The target is a transcriptional regulator from Alphaproteobacteria, possibly just one domain of it.

Target sequence: MTLTCQFEPTVKARADRDPEFRRALVAEAVNSFVEGDIATMKTLLRDYINATDGFDAVAGTLGKSSKSLMRSLGPKGNPQLDTLAPLMAYAARRERIGGFTVVAAG

Starting binder sequence: SLSFEIKAKNLEEAAEQVRGFSEKAIKEEKKKGNLSFEDKARIRQMERNLKELEKASEDELLFTVYILTQRLKNLLQ

Predicted complex (target, then binder):
Amino acid sequence: MTLTCQFEPTVKARADRDPEFRRALVAEAVNSFVEGDIATMKTLLRDYINATDGFDAVAGTLGKSSKSLMRSLGPKGNPQLDTLAPLMAYAARRERIGGFTVVAAG
Amino acid sequence: SLSFEIKAKNLEEAAEQVRGFSEKAIKEEKKKGNLSFEDKARIRQMERNLKELEKASEDELLFTVYILTQRLKNLLQ
Repeated sequence: MTLTCQFEPTVKARADRDPEFRRALVAEAVNSFVEGDIATMKTLLRDYINATDGFDAVAGTLGKSSKSLMRSLGPKGNPQLDTLAPLMAYAARRERIGGFTVVAAG
Repeated sequence: SLSFEIKAKNLEEAAEQVRGFSEKAIKEEKKKGNLSFEDKARIRQMERNLKELEKASEDELLFTVYILTQRLKNLLQ
């Protein structure tokens, strides 16, 4: 049995039905950004979009083409802050995230 | 996906494959000698992965394995 095929639909299905799982995805994208892991940040944002409203709807909300947004978040994309900030704001509103709290390293 | 694939019967076996891969990758990176800044960063990320996997509760395991898999795929590009 290949878990890879079942694993990806399981994550998508869980994100679709579980708001806490979706909020964790958004939070981890922020953590990746803070750690300088931009590749992971982009991957998590792509997966979030695919598990929620999809690129057409999200890009439309941001005033961008779906193709442009996909390219920005693709492996070689370098999204500008004027793309990332509205996207993060959109995700935070959608997931009812009031803010992020700094936690000191233990 | 294209560069990294987990073949497991259940979530716990998937977690073991992520752990095994991370351990192997750390070992291989350390064999290179003269580690660059980027090499050291990859090792630190894989060590963090192992620690996060060790800490994950049963309720956190799906999310943790998923995140660690994405990190590994991105590190190996």

All structures and outcomes here came from a computational model and remain predictions, untested by experiment.

The first design replaced Y with I at position 66, in the binder's third helix, and was disfavored by the calculation. The tyrosine had lain against the target's F7, V11, L25 and L44 while hydrogen bonding to D47. With isoleucine, the binder could not be placed reliably. A shorter side chain without a hydroxyl probably could not serve both the nonpolar patch and the acid beside it.

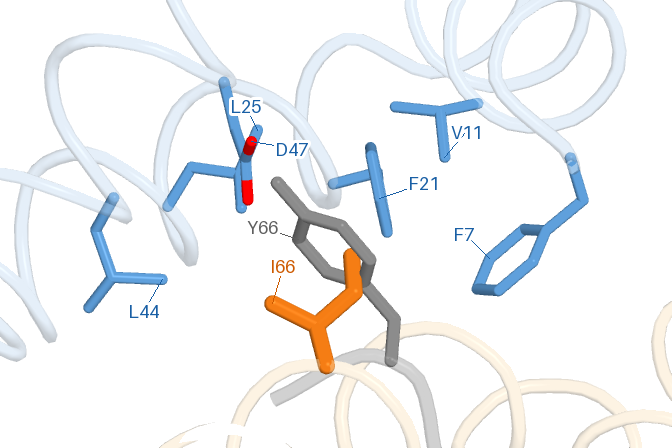
Y to I at position 66 near target F7, V11, L25 and D47, with the old side chain gray, the new one orange and target residues blue. Dashes in these pictures mark polar contacts in a single prediction; the text follows the consensus of the predictions, so the two can differ.

Changing F to Q at position 63, in the same helix, was strongly favored. Phenylalanine had contacted the target's F21, A24 and L25, and glutamine kept F21 and A24. The binder shifted, bringing its F4 and I6 against target L3 and drawing its Y66 and I67 off target L44. The slimmer side chain may have allowed a better overall seating. This design became the template, the sequence on which further replacements were made.

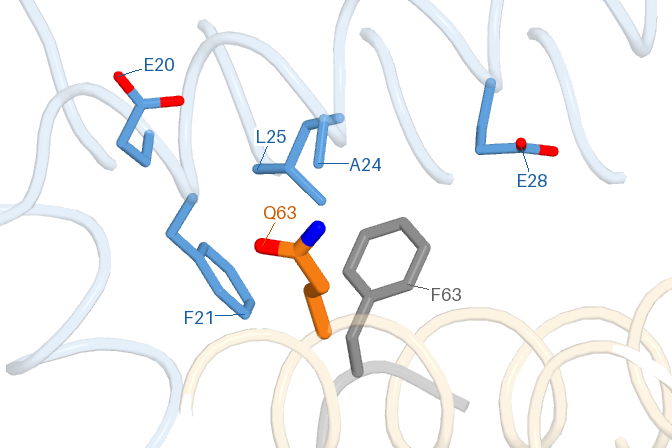
F to Q at position 63, beside target F21, A24 and L25.

The calculation strongly disfavored R to E at position 48, in the binder's second helix. Arginine had only grazed the target's N31, yet glutamate left no dependable binding arrangement. With target E28 and E35 nearby, repulsion between negative charges was a plausible cause.

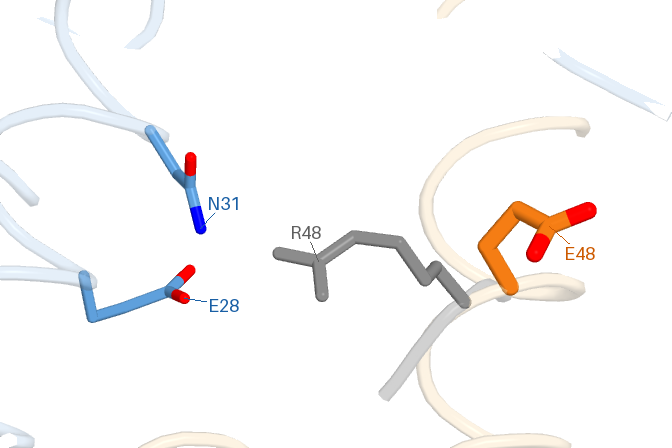
R to E at position 48, near target E28 and N31.

Q to N at position 45, also in the second helix, made no appreciable difference. Both amides rested against the target's E35, so that contact apparently tolerated a shorter side chain. The template was kept.

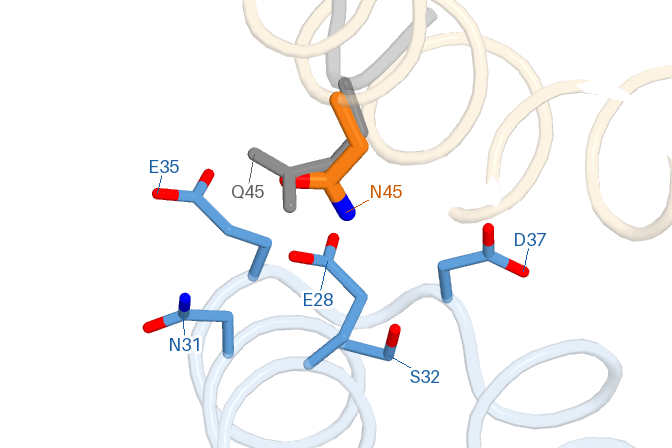
Q to N at position 45, with target N31, S32 and E35.

The next design combined R to Y at position 42 with Q to N at position 77, and was heavily disfavored. In the second helix, R42 had formed a salt bridge with the target's D37, which tyrosine merely brushed. Binder E38 also lost its contacts with target D37 and I38. Neither residue at position 77, the binder's tip, touched the target consistently. Position 42 was thus the likelier cause, though this pair alone could not establish it.

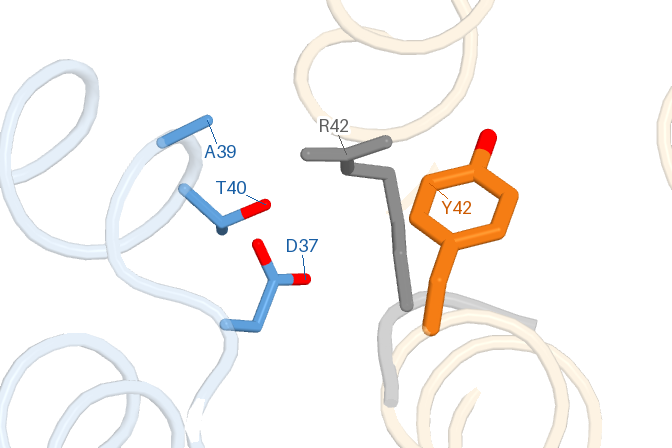
R to Y at position 42, near target D37, A39 and T40.

Replacing R with N at position 71, in the third helix, was also strongly disfavored. Arginine had formed salt bridges with the target's E28 and D37, hydrogen bonded to S32 and leaned on T40. Asparagine scarcely reached D37 and T40. Binder Q45 and R48 found new polar partners, but these apparently could not make up for a long, positive side chain between the target's acids.

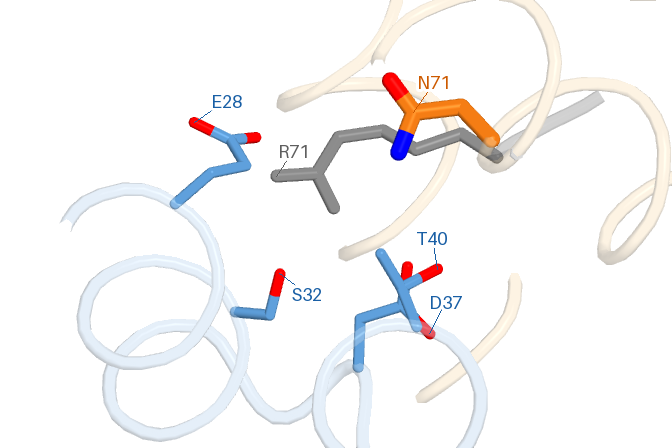
R to N at position 71, among target E28, S32, D37 and T40.

F to L at position 4 together with L to Y at position 62 fared far worse in the calculation than the template. F4, in the binder's opening loop, had touched target L3 and made a backbone hydrogen bond with T2. L62, in the third helix, had nestled against target V11, R14 and F21. No reliable complex emerged. Crowding by tyrosine or weaker packing by leucine could each have been responsible.

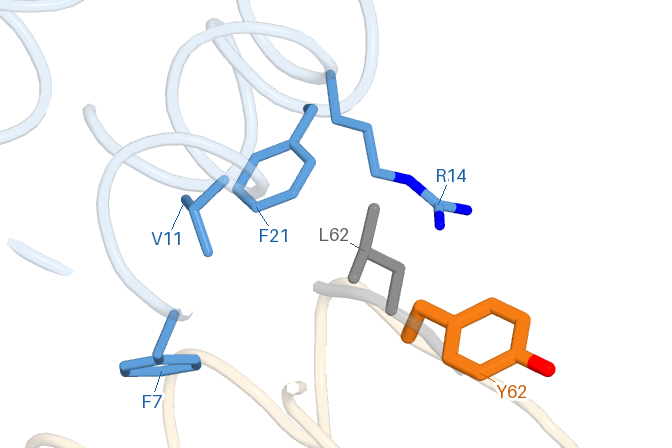
L to Y at position 62, by target F7, V11, R14 and F21.

A to N at position 8, further along that loop, was strongly disfavored. Alanine had made only glancing contact with the target's Q6, but the new binder had no convincing placement. The contacts did not explain so large an effect.

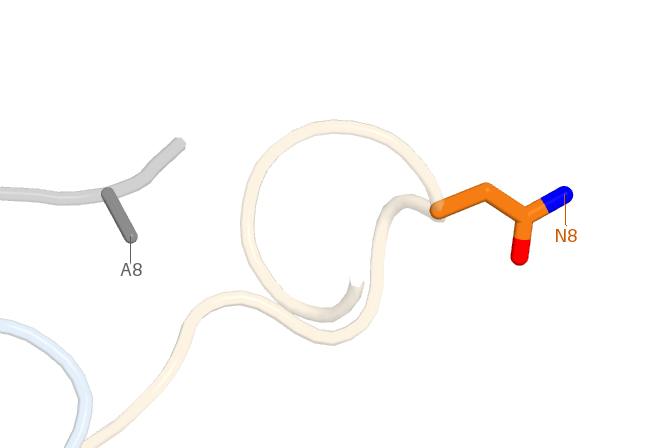
A to N at position 8, overlaid on the template's pose, with no target residue close enough to draw.

The calculation disfavored R to K at position 44, in the second helix. Arginine's salt bridge with the target's E35 gave way to faint contacts with E35 and A105. Since the charge was unchanged, arginine's longer reach and broader hydrogen-bonding end probably mattered.

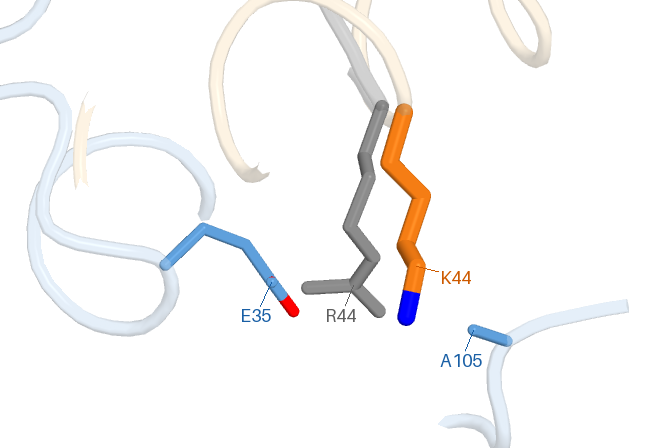
R to K at position 44, near target E35 and A105.

Another design paired R to V at position 42 with N to F at position 74, and was disfavored. Valine still touched the target's D37 but could not form a salt bridge. Late in the third helix, N74 had hydrogen bonded to target T40, T43 and the backbone of A39, whereas phenylalanine only rested on A39. Both replacements removed polar contacts, and their effects could not be separated.

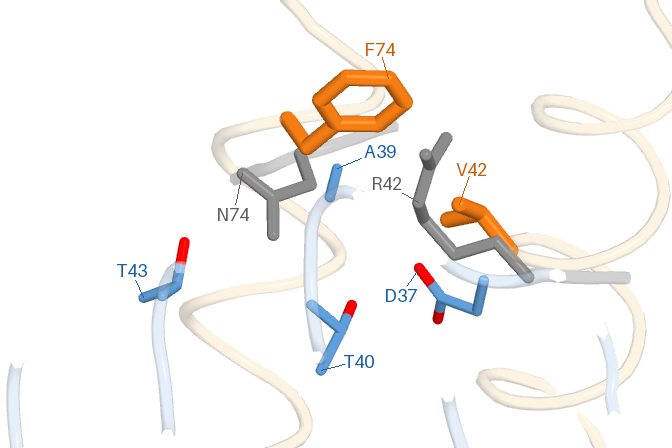
N to F at position 74 and R to V at position 42, with target D37, A39, T40 and T43.

I to F at position 6, made with A to H at position 8, was disfavored by a wide margin. I6 had lain against the target's L3 and made a backbone hydrogen bond with T4, while phenylalanine only skimmed F7. Histidine, like alanine, hardly met target Q6. The larger residues may have pulled the binder's loop away from the start of the target chain.

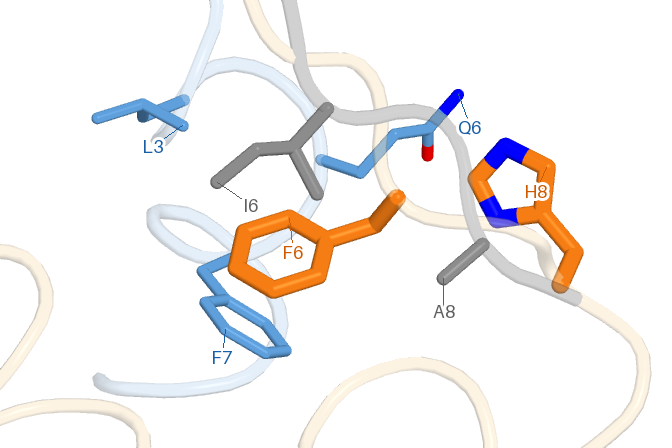
I to F at position 6 and A to H at position 8 near target L3, Q6 and F7, with the old binder overlaid on the new pose.

The calculation strongly disfavored A to K at position 8 combined with F to Y at position 37. F37, in the second helix, had been only marginally in touch with the target's E35 and G36, as had A8 with Q6. The binder could no longer be positioned with confidence. Every design that enlarged A8 had done poorly, hinting at a need for a small residue there, although only asparagine was tested alone.

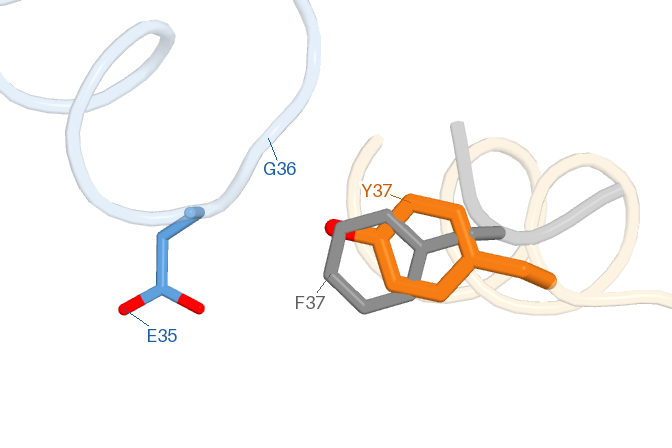
F to Y at position 37, overlaid on the template's pose near target E35 and G36.

On its own, R to Y at position 42 was strongly disfavored. Tyrosine lay against the target's D37 without a salt bridge, and binder E38 lost its hydrogen bond to the backbone of target I38. This replacement was therefore enough to account for the earlier result with position 77.

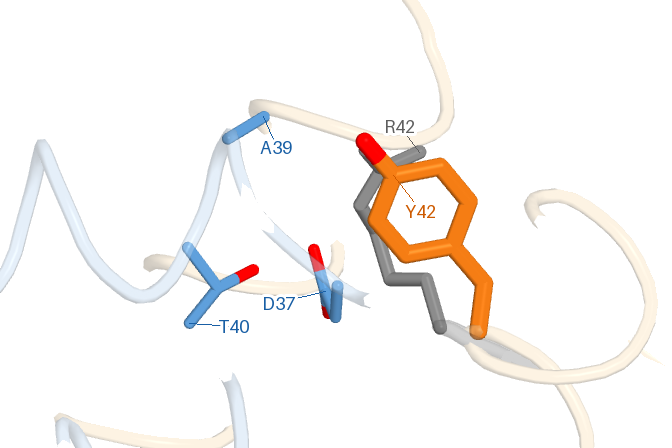
R to Y at position 42, alongside target D37, A39 and T40.

N to I at position 74 was favored by the calculation. Isoleucine gave up asparagine's hydrogen bonds and instead sat against the target's A39 and T40, while binder Q45 gained a hydrogen bond to target N31. The methyl groups of alanine and threonine offer a small nonpolar surface, which isoleucine may have fitted particularly well. This design became the template.

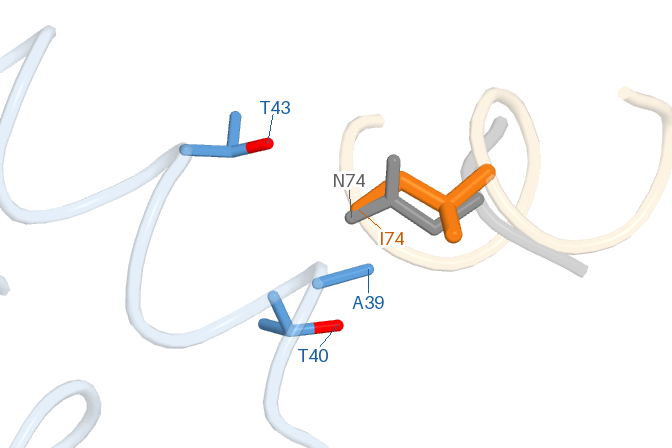
N to I at position 74, with target A39, T40 and T43.

Q to M at position 45 and Q to K at position 70, introduced together, were favored as well. Methionine lost a hydrogen bond to the target's N31 but stretched along N31, S32 and E35. In the third helix, lysine traded glutamine's contacts with target T43 and L44 for a salt bridge with D47. Binder R44 and R48 both paired with target E35, the latter leaving E28. Broader packing, better charge matching or both may have helped, and both replacements entered the template.

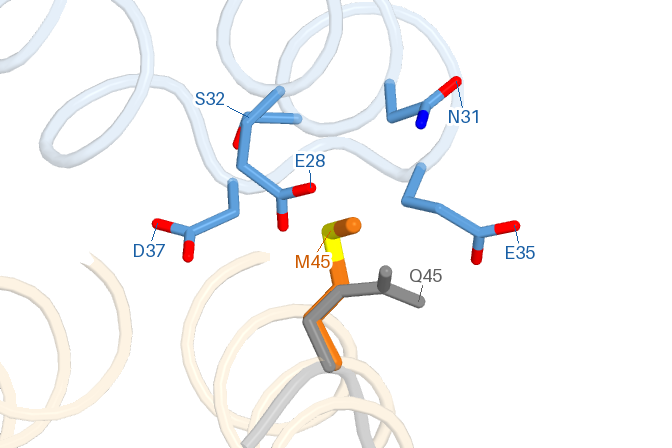
Q to M at position 45, beside target N31, S32 and E35.

The calculation disfavored R to K at position 71 with I to V at position 74. Lysine kept the salt bridge with the target's E28 but lost the one with D37 and the hydrogen bond to S32. Valine made only light contact with target A39, T40 and T43. Each substitute was chemically similar but smaller, and either loss of reach could have been costly.

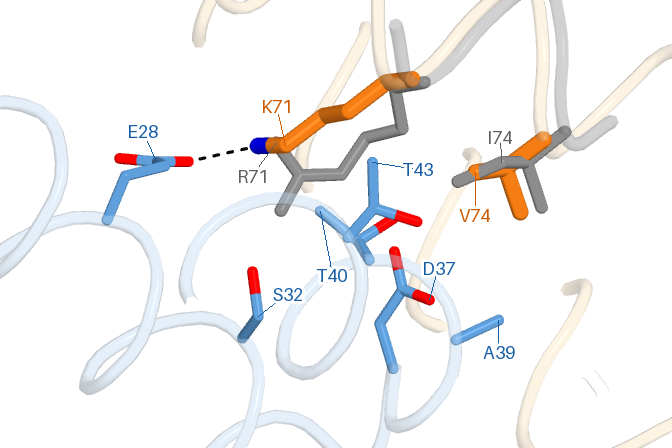
R to K at position 71 and I to V at position 74, among target E28, S32, D37, A39 and T40.

With I to Y at position 67, in the third helix, the outcome was essentially unchanged. Isoleucine had touched the target's E28. Tyrosine added contacts with L25 and L44 and hydrogen bonds to the backbone of A24 and L25. However, binder Q63 and Y66 came away from target A24 and F21, respectively, perhaps cancelling the gain. The template retained isoleucine.

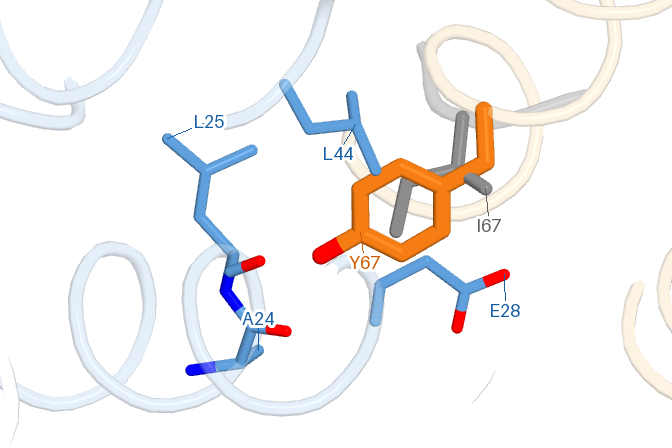
I to Y at position 67, with target A24, L25, E28 and L44.

R to I at position 42 was disfavored. Isoleucine stayed against the target's D37 but lacked the salt bridge, again suggesting that contact alone could not stand in for charge.

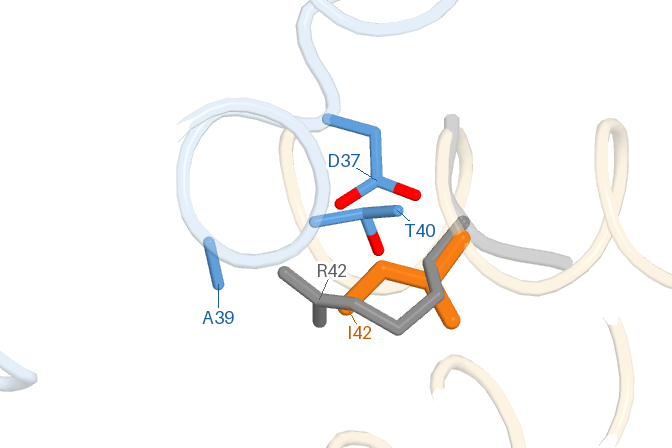
R to I at position 42, near target D37, A39 and T40.

The calculation strongly disfavored R to E at position 42. Glutamate put a negative charge beside the target's D37, probably turning attraction into repulsion. Every substitute tried here had lost the salt bridge, and each of those designs fell behind its template.

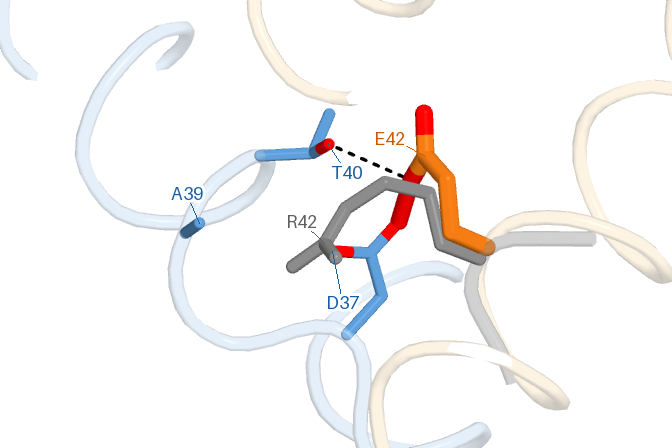
R to E at position 42, next to target D37, A39 and T40.

The best design overall carried Q to M at position 45, F to Q at position 63, Q to K at position 70 and N to I at position 74. It was strongly favored over the starting binder, and its interface was predicted with confidence.

Final binder sequence: SLSFEIKAKNLEEAAEQVRGFSEKAIKEEKKKGNLSFEDKARIRMMERNLKELEKASEDELLQTVYILTKRLKILLQ

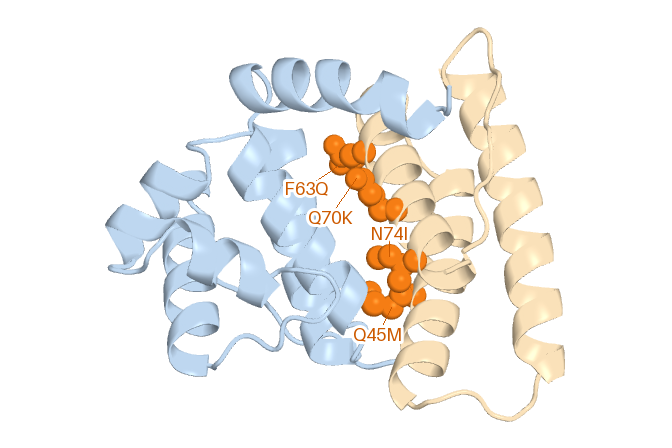
The whole final complex, with the target pale blue, the binder pale orange and side chains that differ from the start as orange spheres.

The predictions favored a binder that met the target's acids with long, positive side chains: R42 at target D37, R44 and R48 at E35, and R71 between E28 and D37. Binder K70 reached target D47, though its benefit was seen only together with M45. On the target's nonpolar patch around F7, V11, F21 and L25, the preferred design used L62, V65 and Y66, with the tyrosine also hydrogen bonding to D47. Glutamine was favored over phenylalanine at binder position 63, and isoleucine over asparagine at position 74, against target A39 and T40.

The calculation argued against acidic residues at binder positions 42 and 48, uncharged ones at 42 and 71, and shorter side chains at 44 and 66. It also suggested keeping A8 small and preserving the binder loop's contact with target L3. Positions 45 and 67 were more tolerant, but extra contacts at 67 brought no predicted gain.